# Questions and Answers on a Nanobody Against a DUF4440 Domain-Containing Protein

The target is a DUF4440 domain-containing protein from Lysobacter enzymogenes.

Target sequence: MNPTDPFFCEIVDTLAEIEYWLSGRAGNDALAPLLARFADAFSMISLSGDALDRAQIERFFRAGFGARPGLRIAIDEVRPLCAWDGGAALAYREIQTHGAGEPDVRRSTVVFERDDAGRIRWLRLHETAATP

Starting nanobody sequence: DVQLVESGGGLVQPGGSLRLSCAASGDVFRINLMGWYRQAPGKQRELVATISINGLIYYADSVKGRFTISRDNAKNTVYLQMNSLRPEDTAVYYCNAAGLVDLFEVEDYWGQGTLVTVSS

A model of the two together, with the target as the first chain:
């Protein structure tokens, strides 16, 4: 995928901010901008199959500051699935590592929306565990 | 498992102060976030304040400037200093402790609650 594509950049930027937050490398003022990336109507299906809404994601980030020292998040296999005037859907693979441990791999489908200012917001996320 | 023991509730006049404490014991290594919720009669439980092990603090708008949360990590204890109390602060206050189980999953522990009554 083109590395200047705005949806690709949004995935990369959001996961980098999540990595910094969970590993404790973010500043105290990083939470509000991170949460602003998610639409008010955001929802997801987690690896356990649980349905989570935006309030639960906020709870997760508040509970998780610095909870994963050494966390690194990488992505690859980013594929556009479809696009329209108000958003897009993409798939990607996410690889998480914690120091010397075995990587955790997941495959995700994300739906983005654009707000009136053209800002890209995460609307829906579905994650599934994958083998490395 | 994690056990939470709360103390410090009671009756106070409007404008008064109370200090709540909550000590965690057991598998305390599971805990990253501690804080307080409250529930008034007939209302839903609402977040009051939280503090992470790294010192990141959040307050609900209704309590900003009046309540102060603090934490002693060596004792696994969280405190809520409640100043300028109003009748609308009357509620059962619940200690909460939380940690992550997996990405996007939270494990919560709750105290039994301590009653705060603000009335003349």
């Amino acid at each position: 995928m083109n590395p200047t594509d705005p949806f690709f950049c949004e995935i990369v930027d959001t996961l980098a901010e999540i990595e910094y937050w969970l590993s404790g490398r973010a500043g105290n003022d990083a939470l509000a901008p991170l949460l602003a990336r998610f639409a008010d109507a955001f929802s997801m299906i987690s690896l356990s199959g649980d349905a989570l809404d935006r309030a639960q994601i906020e709870r997760f980030f508040r509970a998780g500051f610095g909870a994963r020292p050494g966390l690194r998040i990488a992505i690859d296999e980013v594929r556009p699935l479809c696009a329209w005037d108000g958003g897009a859907a993409l798939a990607y693979r996410e690889i998480q590592t914690h120091g010397a441990g075995e990587p955790d791999v997941r495959r995700s489908t994300v739906v983005f929306e654009r707000d009136d200012a053209g800002r890209i917001r995460w609307l829906r996320l579905h994650e599934t565990a994958a083998t490395p | 498992d994690v056990q939470l023991v709360e103390s410090g509730g009671g009756l106070v006049q409007p404008g008064g102060s109370l200090r709540l404490s909550c000590a965690a014991s057991g598998d305390v290594f599971r805990i990253n976030l501690m804080g307080w919720y409250r529930q008034a009669p007939g209302k839903q439980r609402e977040l009051v304040a939280t503090i992470s092990i790294n010192g990141l603090i959040y307050y609900a708008d209704s309590v900003k400037g009046r309540f102060t949360i603090s934490r002693d990590n060596a004792k696994n204890t969280v405190y809520l200093q409640m100043n300028s109390l109003r009748p609308e602060d009357t509620a059962v206050y619940y200690c909460n402790a939380a940690g992550l189980v997996d990405l996007f999953e939270v494990e919560d522990y709750w105290g039994q609650g301590t009653l705060v009554t603000v009335s003349s």

Every structure and every binding effect described here is computed, not measured: the effects are predictions that come from scoring interfaces built by a model.

## Leu100→Met with Asp108→Ala

What happens when two mutations land in CDR3, the nanobody's third binding loop, one swapping Leu100 for a more flexible nonpolar residue and the other removing the charge of Asp108? (Numbering simply counts along each chain.)

Result: The pair is predicted to bind worse, so the starting design remains the working design. There, binder Leu100 lies against target Phe60, Ala63, Gly64, Ala67 and Arg68, while binder Asp108 forms a salt bridge with target Arg59. The model gives no reliable placement for the new side chains. A likely cost is the salt bridge, since alanine has no charge to offer Arg59.

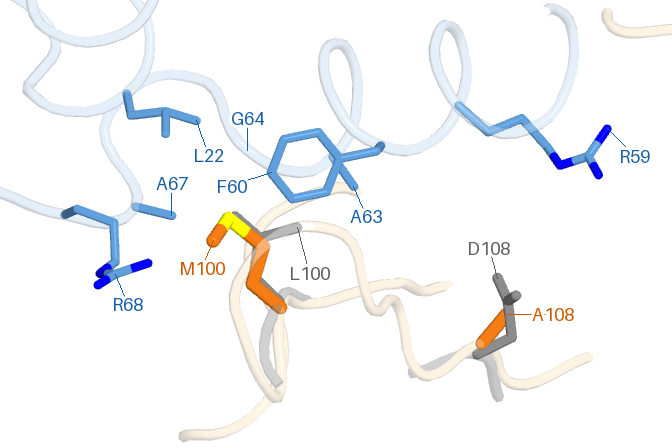
Leu100→Met and Asp108→Ala, with the old side chains in gray, the new ones in orange and target residues including Phe60, Arg59 and Arg68 in blue. Each close-up shows one of several predicted models, with close polar atoms joined by dashes; the text follows the consensus of the predictions, so the two can differ.

## Leu33→Arg with Asp108→Ser

Can CDR1, the first loop, take a positive charge at position 33 while Asp108 in CDR3 becomes a small polar serine?

Result: The predicted effect is strongly negative, and neither mutation is kept. Binder Leu33 touches target Ala63 in the working design, and Asp108 again holds target Arg59 by a salt bridge. The variant's own contacts cannot be read with confidence. Charge offers a plausible reason: both mutations make the binder more positive, facing a surface that carries target Arg59 and Arg62.

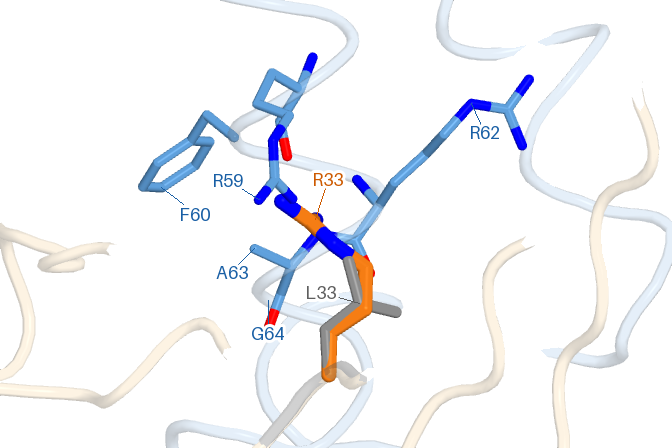
Leu33→Arg, with the variant laid onto the earlier design's pose, near target Arg59, Arg62 and Ala63.

## Val101→Thr with Asp102→Ser

Two neighbors in CDR3 change together: a nonpolar valine becomes threonine, and a charged aspartate becomes serine. Does the loop gain or lose?

Result: Predicted affinity increases, and both mutations are carried forward. A backbone hydrogen bond to target Arg68 passes from binder residue 102 to residue 101. Binder Phe104 gains contact with target Leu22 and Arg68 but leaves Met44 and Ile57, and binder Leu103 moves off Phe60. With gains and losses so mixed, the contacts do not clearly explain the improvement, nor can it be assigned to either mutation.

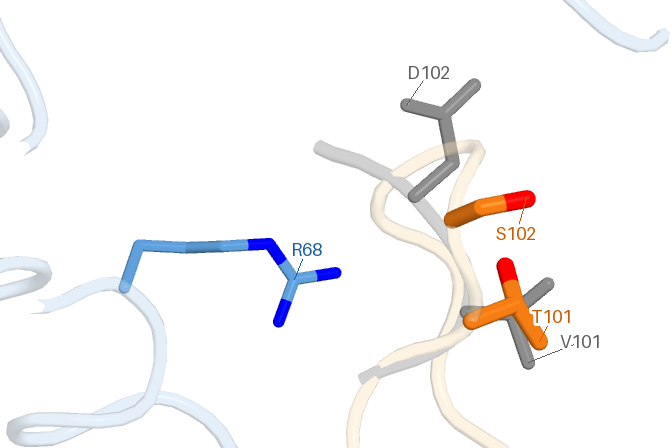
Val101→Thr and Asp102→Ser, with the old binder laid onto the new pose, beside target Arg68.

## Leu100→Trp with Glu105→Tyr

What if CDR3 receives two large aromatic residues, one replacing Leu100 and the other replacing the acidic Glu105?

Result: This round is predicted to diminish binding severely, and the working design stands. Binder Leu100 sits among target Phe60, Ala63, Gly64 and Ala67. Binder Glu105 hydrogen-bonds to target Ser48, although its negative charge lies near that of target Asp50. Where the new rings settle is uncertain in the model. Tryptophan's bulk may simply be too much for the space leucine occupies.

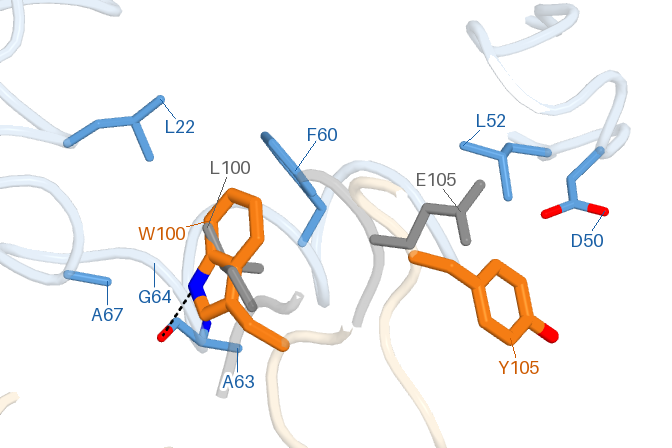
Leu100→Trp and Glu105→Tyr, near target Phe60, Ala63, Ala67 and Asp50.

## Thr101→Tyr with Val106→Thr

Is CDR3 open to a big aromatic residue at position 101 and a polar one at position 106?

Result: The variant is predicted to bind far more weakly and is dropped. Binder Thr101 meets target Arg68 through its backbone, a kind of bond that does not depend directly on the side chain. Binder Val106 rests against target Arg59, Phe60 and Ala63. No trustworthy arrangement emerges for the replacements. One candidate reason is polarity: threonine brings a hydroxyl group to a largely nonpolar contact.

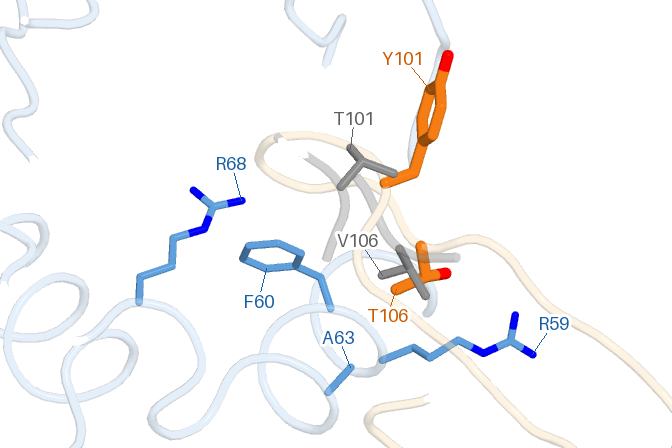
Thr101→Tyr and Val106→Thr, near target Arg59, Phe60, Ala63 and Arg68.

## Leu33→His with Leu56→Met

Here CDR1 gets a histidine at position 33, and CDR2, the second loop, trades Leu56 for methionine. How much can such a pair matter?

Result: A great deal, as predicted affinity decreases sharply, and both leucines stay. Binder Leu33 contacts target Arg62 and Ala63; binder Leu56 lies against target Trp21, Asn28 and Phe65. The model is unsure of the interface once they change. Methionine is also nonpolar, so the old contacts alone do not explain so large a drop.

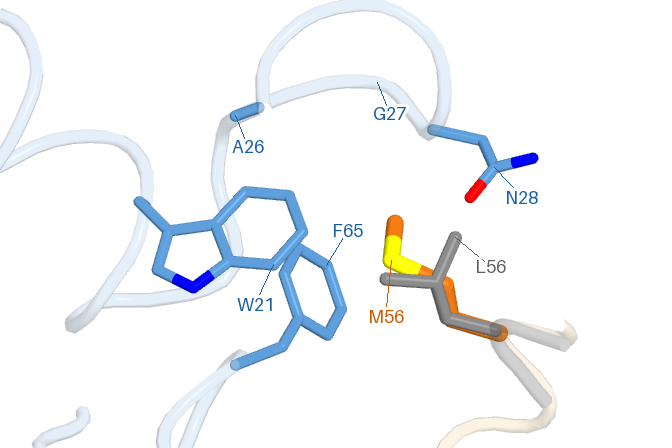
Leu56→Met, near target Trp21, Asn28 and Phe65.

## Asn32→Asp with Leu100→Phe

Asn32 in CDR1 becomes its charged look-alike, and Leu100 in CDR3 becomes an aromatic residue. Do these modest-looking mutations pay?

Result: The pair is predicted to bind much worse, leaving the working design unchanged. The side chain of binder Asn32 hydrogen-bonds to the backbone of target Ala63 and Phe65, and binder Leu100 still covers Phe60, Ala63, Gly64 and Ala67. The new contacts are unclear. Aspartate has a negative charge in place of asparagine's neutral amide, which may disturb those hydrogen bonds.

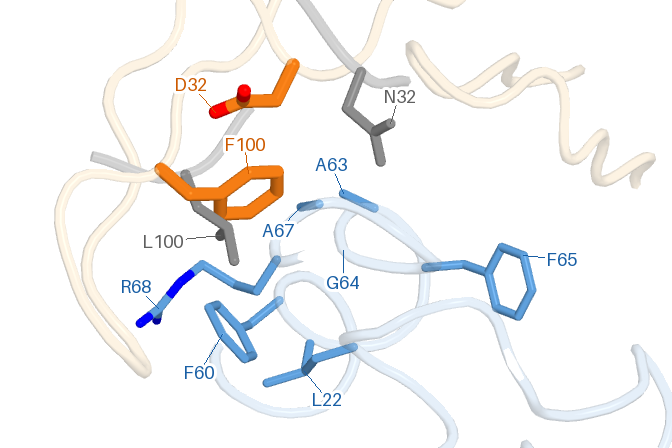
Asn32→Asp and Leu100→Phe, near target Ala63, Phe65, Phe60 and Ala67.

## Ser52→Leu with Asn54→Leu

Would CDR2 gain from exchanging two polar residues, Ser52 and Asn54, for greasy leucines?

Result: The predicted effect is negative by a wide margin, so both polar residues remain. Binder Asn54 touches target Phe65, while Ser52 only grazes it. Extra nonpolar surface beside a phenylalanine might look attractive, yet the variant has no dependable modelled interface, and the known contacts do not say why it fails.

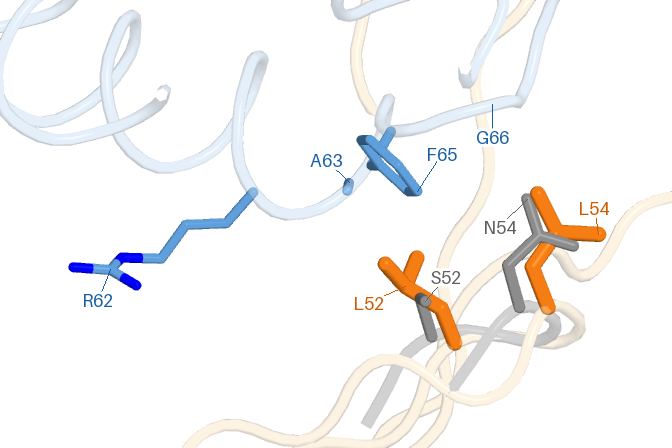
Ser52→Leu and Asn54→Leu, near target Arg62, Ala63, Phe65 and Gly66.

## Leu33→Glu with Val106→Leu

Position 33 in CDR1 now receives a negative charge, while Val106 in CDR3 becomes the slightly larger leucine. What does the combination do?

Result: It is predicted to boost binding by a large margin, and both mutations join the working design. Binder Glu33 keeps target Ala63 but loses Arg62, with no salt bridge modelled. Binder Leu106 retains Arg59, Phe60 and Ala63. Elsewhere, binder Tyr37 and Ser102 gain hydrogen bonds to target Arg59 and Arg106, and Leu103 regains Phe60. Leucine's extra bulk may cover the same nonpolar patch better, but the two mutations are not separated.

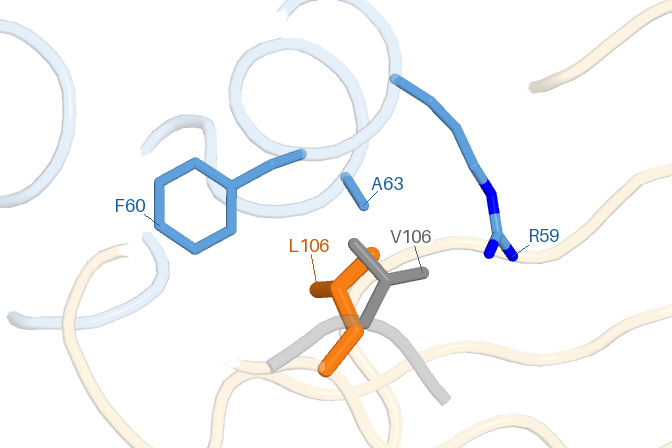
Val106→Leu, near target Arg59, Phe60 and Ala63.

## Asn54→Gly with Leu103→Phe

Can CDR2 do without a side chain at position 54 while CDR3 takes a larger aromatic residue at position 103?

Result: Predicted affinity falls steeply, and neither mutation is adopted. Binder Phe103 reaches target Ile18, Leu22, Ile73, Gln96 and Arg106, whereas Leu103 touched Phe60 and made a backbone hydrogen bond to Arg106. Gly54 keeps only a backbone-to-backbone link with Phe65. Even a new salt bridge between binder Glu33 and target Arg59 does not compensate. The likely cost is polar: Asn32 loses its hydrogen bonds to Ala63 and Phe65, and Tyr37 loses its bond to Arg59.

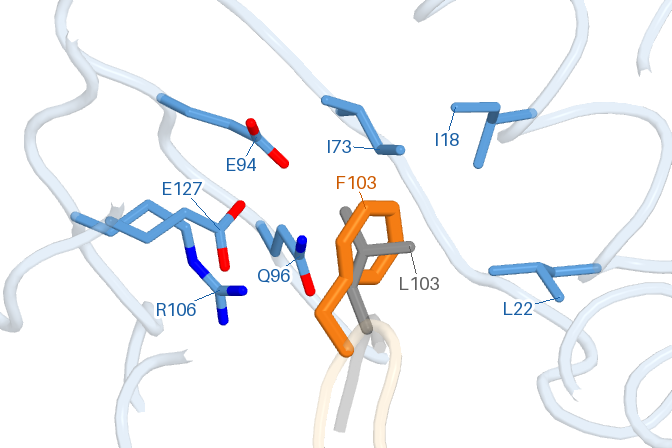
Leu103→Phe, near target Ile18, Leu22, Ile73, Gln96 and Arg106.

## Leu56→Ala with Glu105→Tyr

What follows when Leu56 in CDR2 is trimmed to alanine and Glu105 in CDR3 becomes tyrosine?

Result: The variant is predicted to bind far worse, so the working design is retained. Binder Leu56 fills a spot beside target Trp21, Asn28 and Phe65. Binder Glu105 now hydrogen-bonds to the side chains of target Ser46 and Ser48 and to the backbone of Leu47 and Ser48, despite nearby Asp50. The model cannot place the replacements securely. Alanine is probably too small to cover what leucine covers.

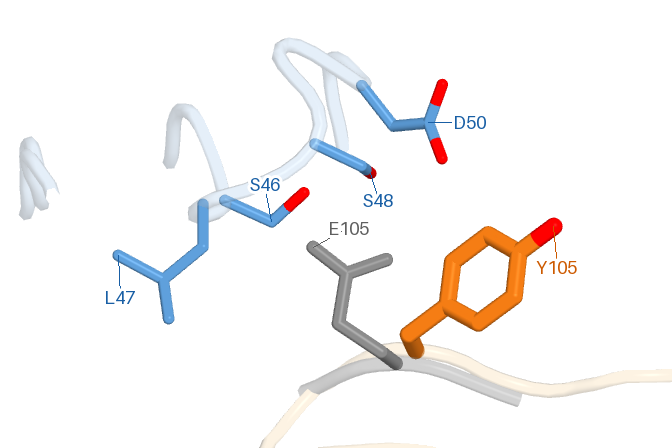
Glu105→Tyr, near target Ser46, Leu47, Ser48 and Asp50.

## Phe104→Tyr with Leu106→Thr

Both CDR3 mutations add a hydroxyl group, one to an aromatic ring and one in place of a nonpolar chain. Will the target accept them?

Result: Binding is predicted to weaken greatly, and the mutations are set aside. Binder Phe104 touches target Met44, Ile57, Phe60, Phe61, Leu125 and Glu127; Tyr104 keeps only Met44, Phe60 and Glu127. Thr106 keeps Arg59 but loses Phe60 and Ala63. Added polarity in mostly nonpolar surroundings is a reasonable explanation.

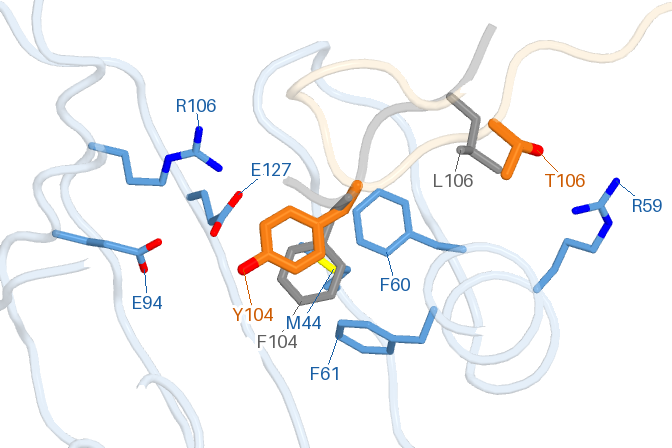
Phe104→Tyr and Leu106→Thr, near target Met44, Phe60, Phe61, Arg59 and Glu127.

## Asn32→Leu with Phe104→Ala

How does the interface respond if CDR1 loses the polar group of Asn32 and CDR3 loses the ring of Phe104?

Result: The predicted effect is heavily negative, and the working design does not change. The modelled binder shifts. Leu32 still touches target Ala67 but cannot make Asn32's hydrogen bonds to Ala63 and Phe65. Ala104 has only slight contact with Phe60 and Arg68. New links, including a salt bridge from binder Glu33 to target Arg59, do not rescue the score. Alanine is likely too small to fill the place of phenylalanine.

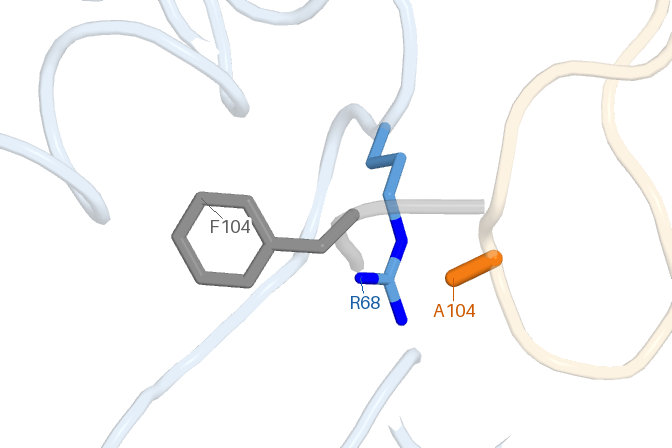
Phe104→Ala, with the old binder laid onto the new pose, beside target Arg68.

## Glu33→Leu with Phe104→Ile

Suppose position 33 in CDR1 returns to leucine, while Phe104 in CDR3 becomes a branched nonpolar residue. Is greasiness enough?

Result: The model expects much weaker binding, and Glu33 and Phe104 both remain. Leu33 recovers contact with target Arg62 beside Ala63. Ile104 keeps Met44 and Phe60 but loses Ile57, Phe61, Leu125 and Glu127. Unmutated binder Asn32 also loses its hydrogen bonds to Ala63 and Phe65. Isoleucine, smaller and without a ring, probably cannot cover the area phenylalanine does.

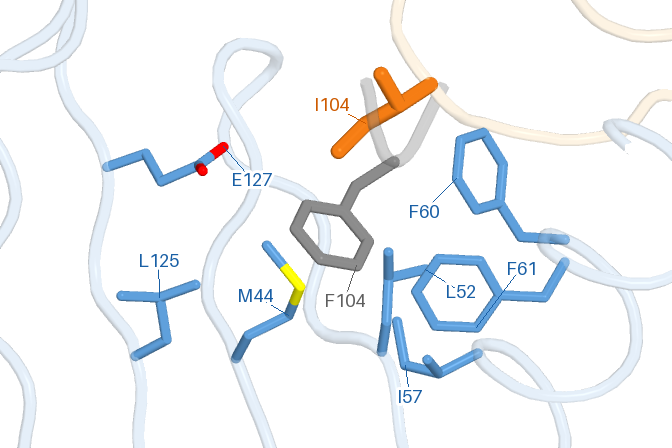
Phe104→Ile, near target Met44, Ile57, Phe60, Phe61 and Leu125.

## Ala98→Arg with Leu100→Phe

Does CDR3 have room for a long charged side chain at position 98 together with an aromatic one at position 100?

Result: This pair is predicted to bind far more weakly, and it is rejected. Small binder Ala98 only brushes target Arg59 and Ala63. Binder Leu100 meets Phe60, Gly64 and Ala67, and its backbone hydrogen-bonds to Arg68. The changed interface is not modelled reliably. Arg98 would bring positive charge close to target Arg59, a plausible source of repulsion.

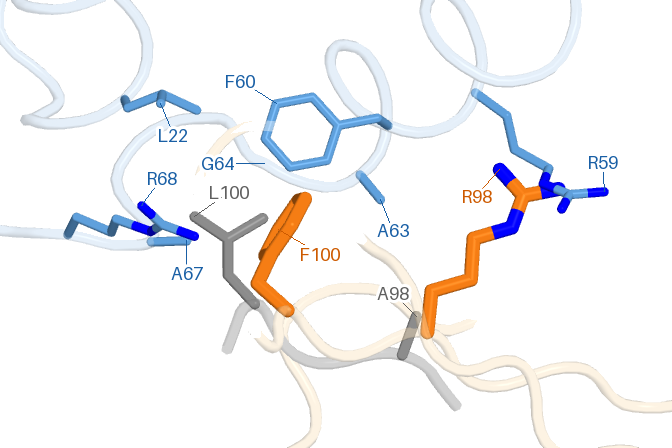
Ala98→Arg and Leu100→Phe, near target Arg59, Ala63, Phe60, Ala67 and Arg68.

## Asn96→Glu with Ala98→Glu

If target Arg59 is positive, do two new acids nearby in CDR3 help?

Result: No; predicted affinity decreases by a large amount, and the original residues are kept. Binder Asn96 already hydrogen-bonds to target Arg59, and Ala98 lies lightly against Arg59 and Ala63. The acids' positions are uncertain. Opposite charge alone evidently does not secure a better prediction; the greater size of glutamate, especially in place of alanine, may be a problem.

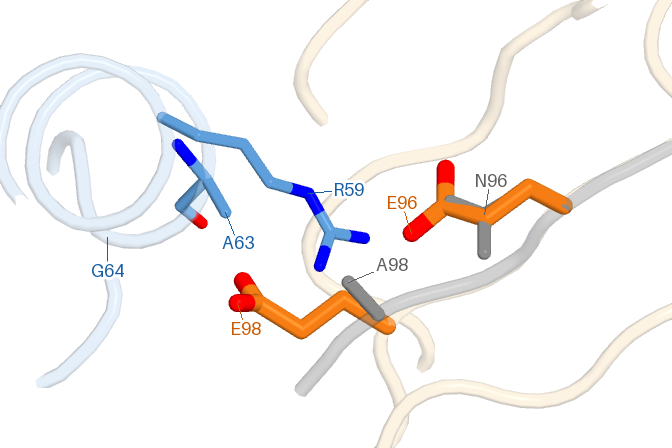
Asn96→Glu and Ala98→Glu, with the variant laid onto the earlier design's pose, near target Arg59, Ala63 and Gly64.

## Asn32→Leu with Phe104→Leu

Could leucine serve at both position 32 in CDR1 and position 104 in CDR3?

Result: The double mutant is predicted to bind much worse, so the working design is unchanged. The pose moves again. Leu32 touches target Ala63 and Ala67 without Asn32's hydrogen bonds, while Leu104 contacts Arg68 in place of Phe104's broad set of neighbors. Binder Tyr37 also loses its bond to Arg59. Leucine lacks both the polar group of asparagine and the aromatic ring of phenylalanine, which fits the decline.

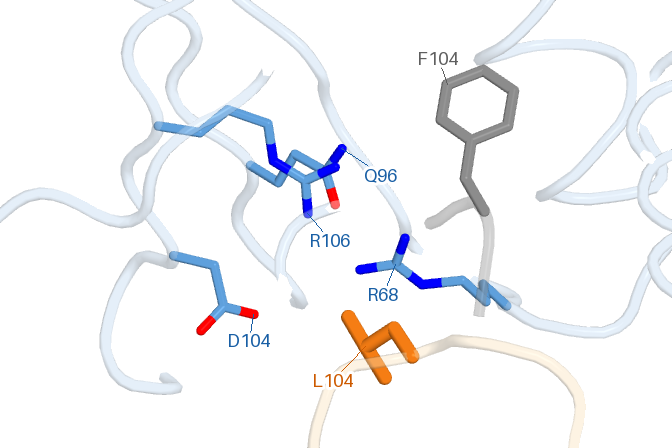
Phe104→Leu, with the old binder laid onto the new pose, near target Arg68, Gln96, Asp104 and Arg106.

## Which design is the overall best?

The best design is the start with Leu33→Glu, Val101→Thr, Asp102→Ser and Val106→Leu. It is predicted to bind far more tightly than the start.

Best design sequence: DVQLVESGGGLVQPGGSLRLSCAASGDVFRINEMGWYRQAPGKQRELVATISINGLIYYADSVKGRFTISRDNAKNTVYLQMNSLRPEDTAVYYCNAAGLTSLFELEDYWGQGTLVTVSS

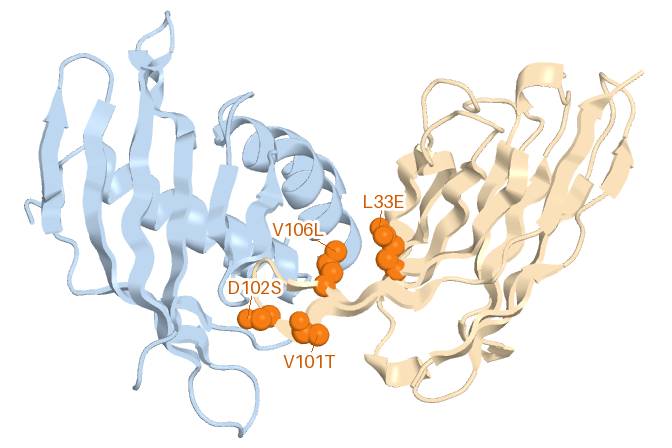
The whole final complex, with the target pale blue, the binder pale orange and the side chains that differ from the start as orange spheres.

## What does this target want from a binder?

The predictions favor a broad nonpolar contact framed by polar ones. Binder position 104 carries much of it and appears to need phenylalanine: tyrosine, alanine, isoleucine and leucine all lose contacts there, though each was tried with a second mutation. Leucine suits positions 100 and 56. Methionine, tryptophan and phenylalanine fare worse at 100, as do methionine and alanine at 56, again always in pairs. Position 106 favors a nonpolar side chain, with threonine losing twice.

Around this, Asn32 should keep its side-chain hydrogen bonds to the target backbone; neither aspartate nor leucine replaces it well. Asp108 is best left acidic to pair with target Arg59, and Glu105 is best left to hydrogen-bond with the target's serines, even beside Asp50. At position 33, glutamate belongs to the best design, while arginine and histidine appear only in losing pairs. Threonine at 101 and serine at 102 are favored together, their separate shares unknown.

What should be avoided? The predictions count against bulk or charge at Ala98, and against leucines at 52 and 54. They also warn against judging by a single new contact: a salt bridge to Arg59 appears in several losing variants, alongside the loss of other contacts.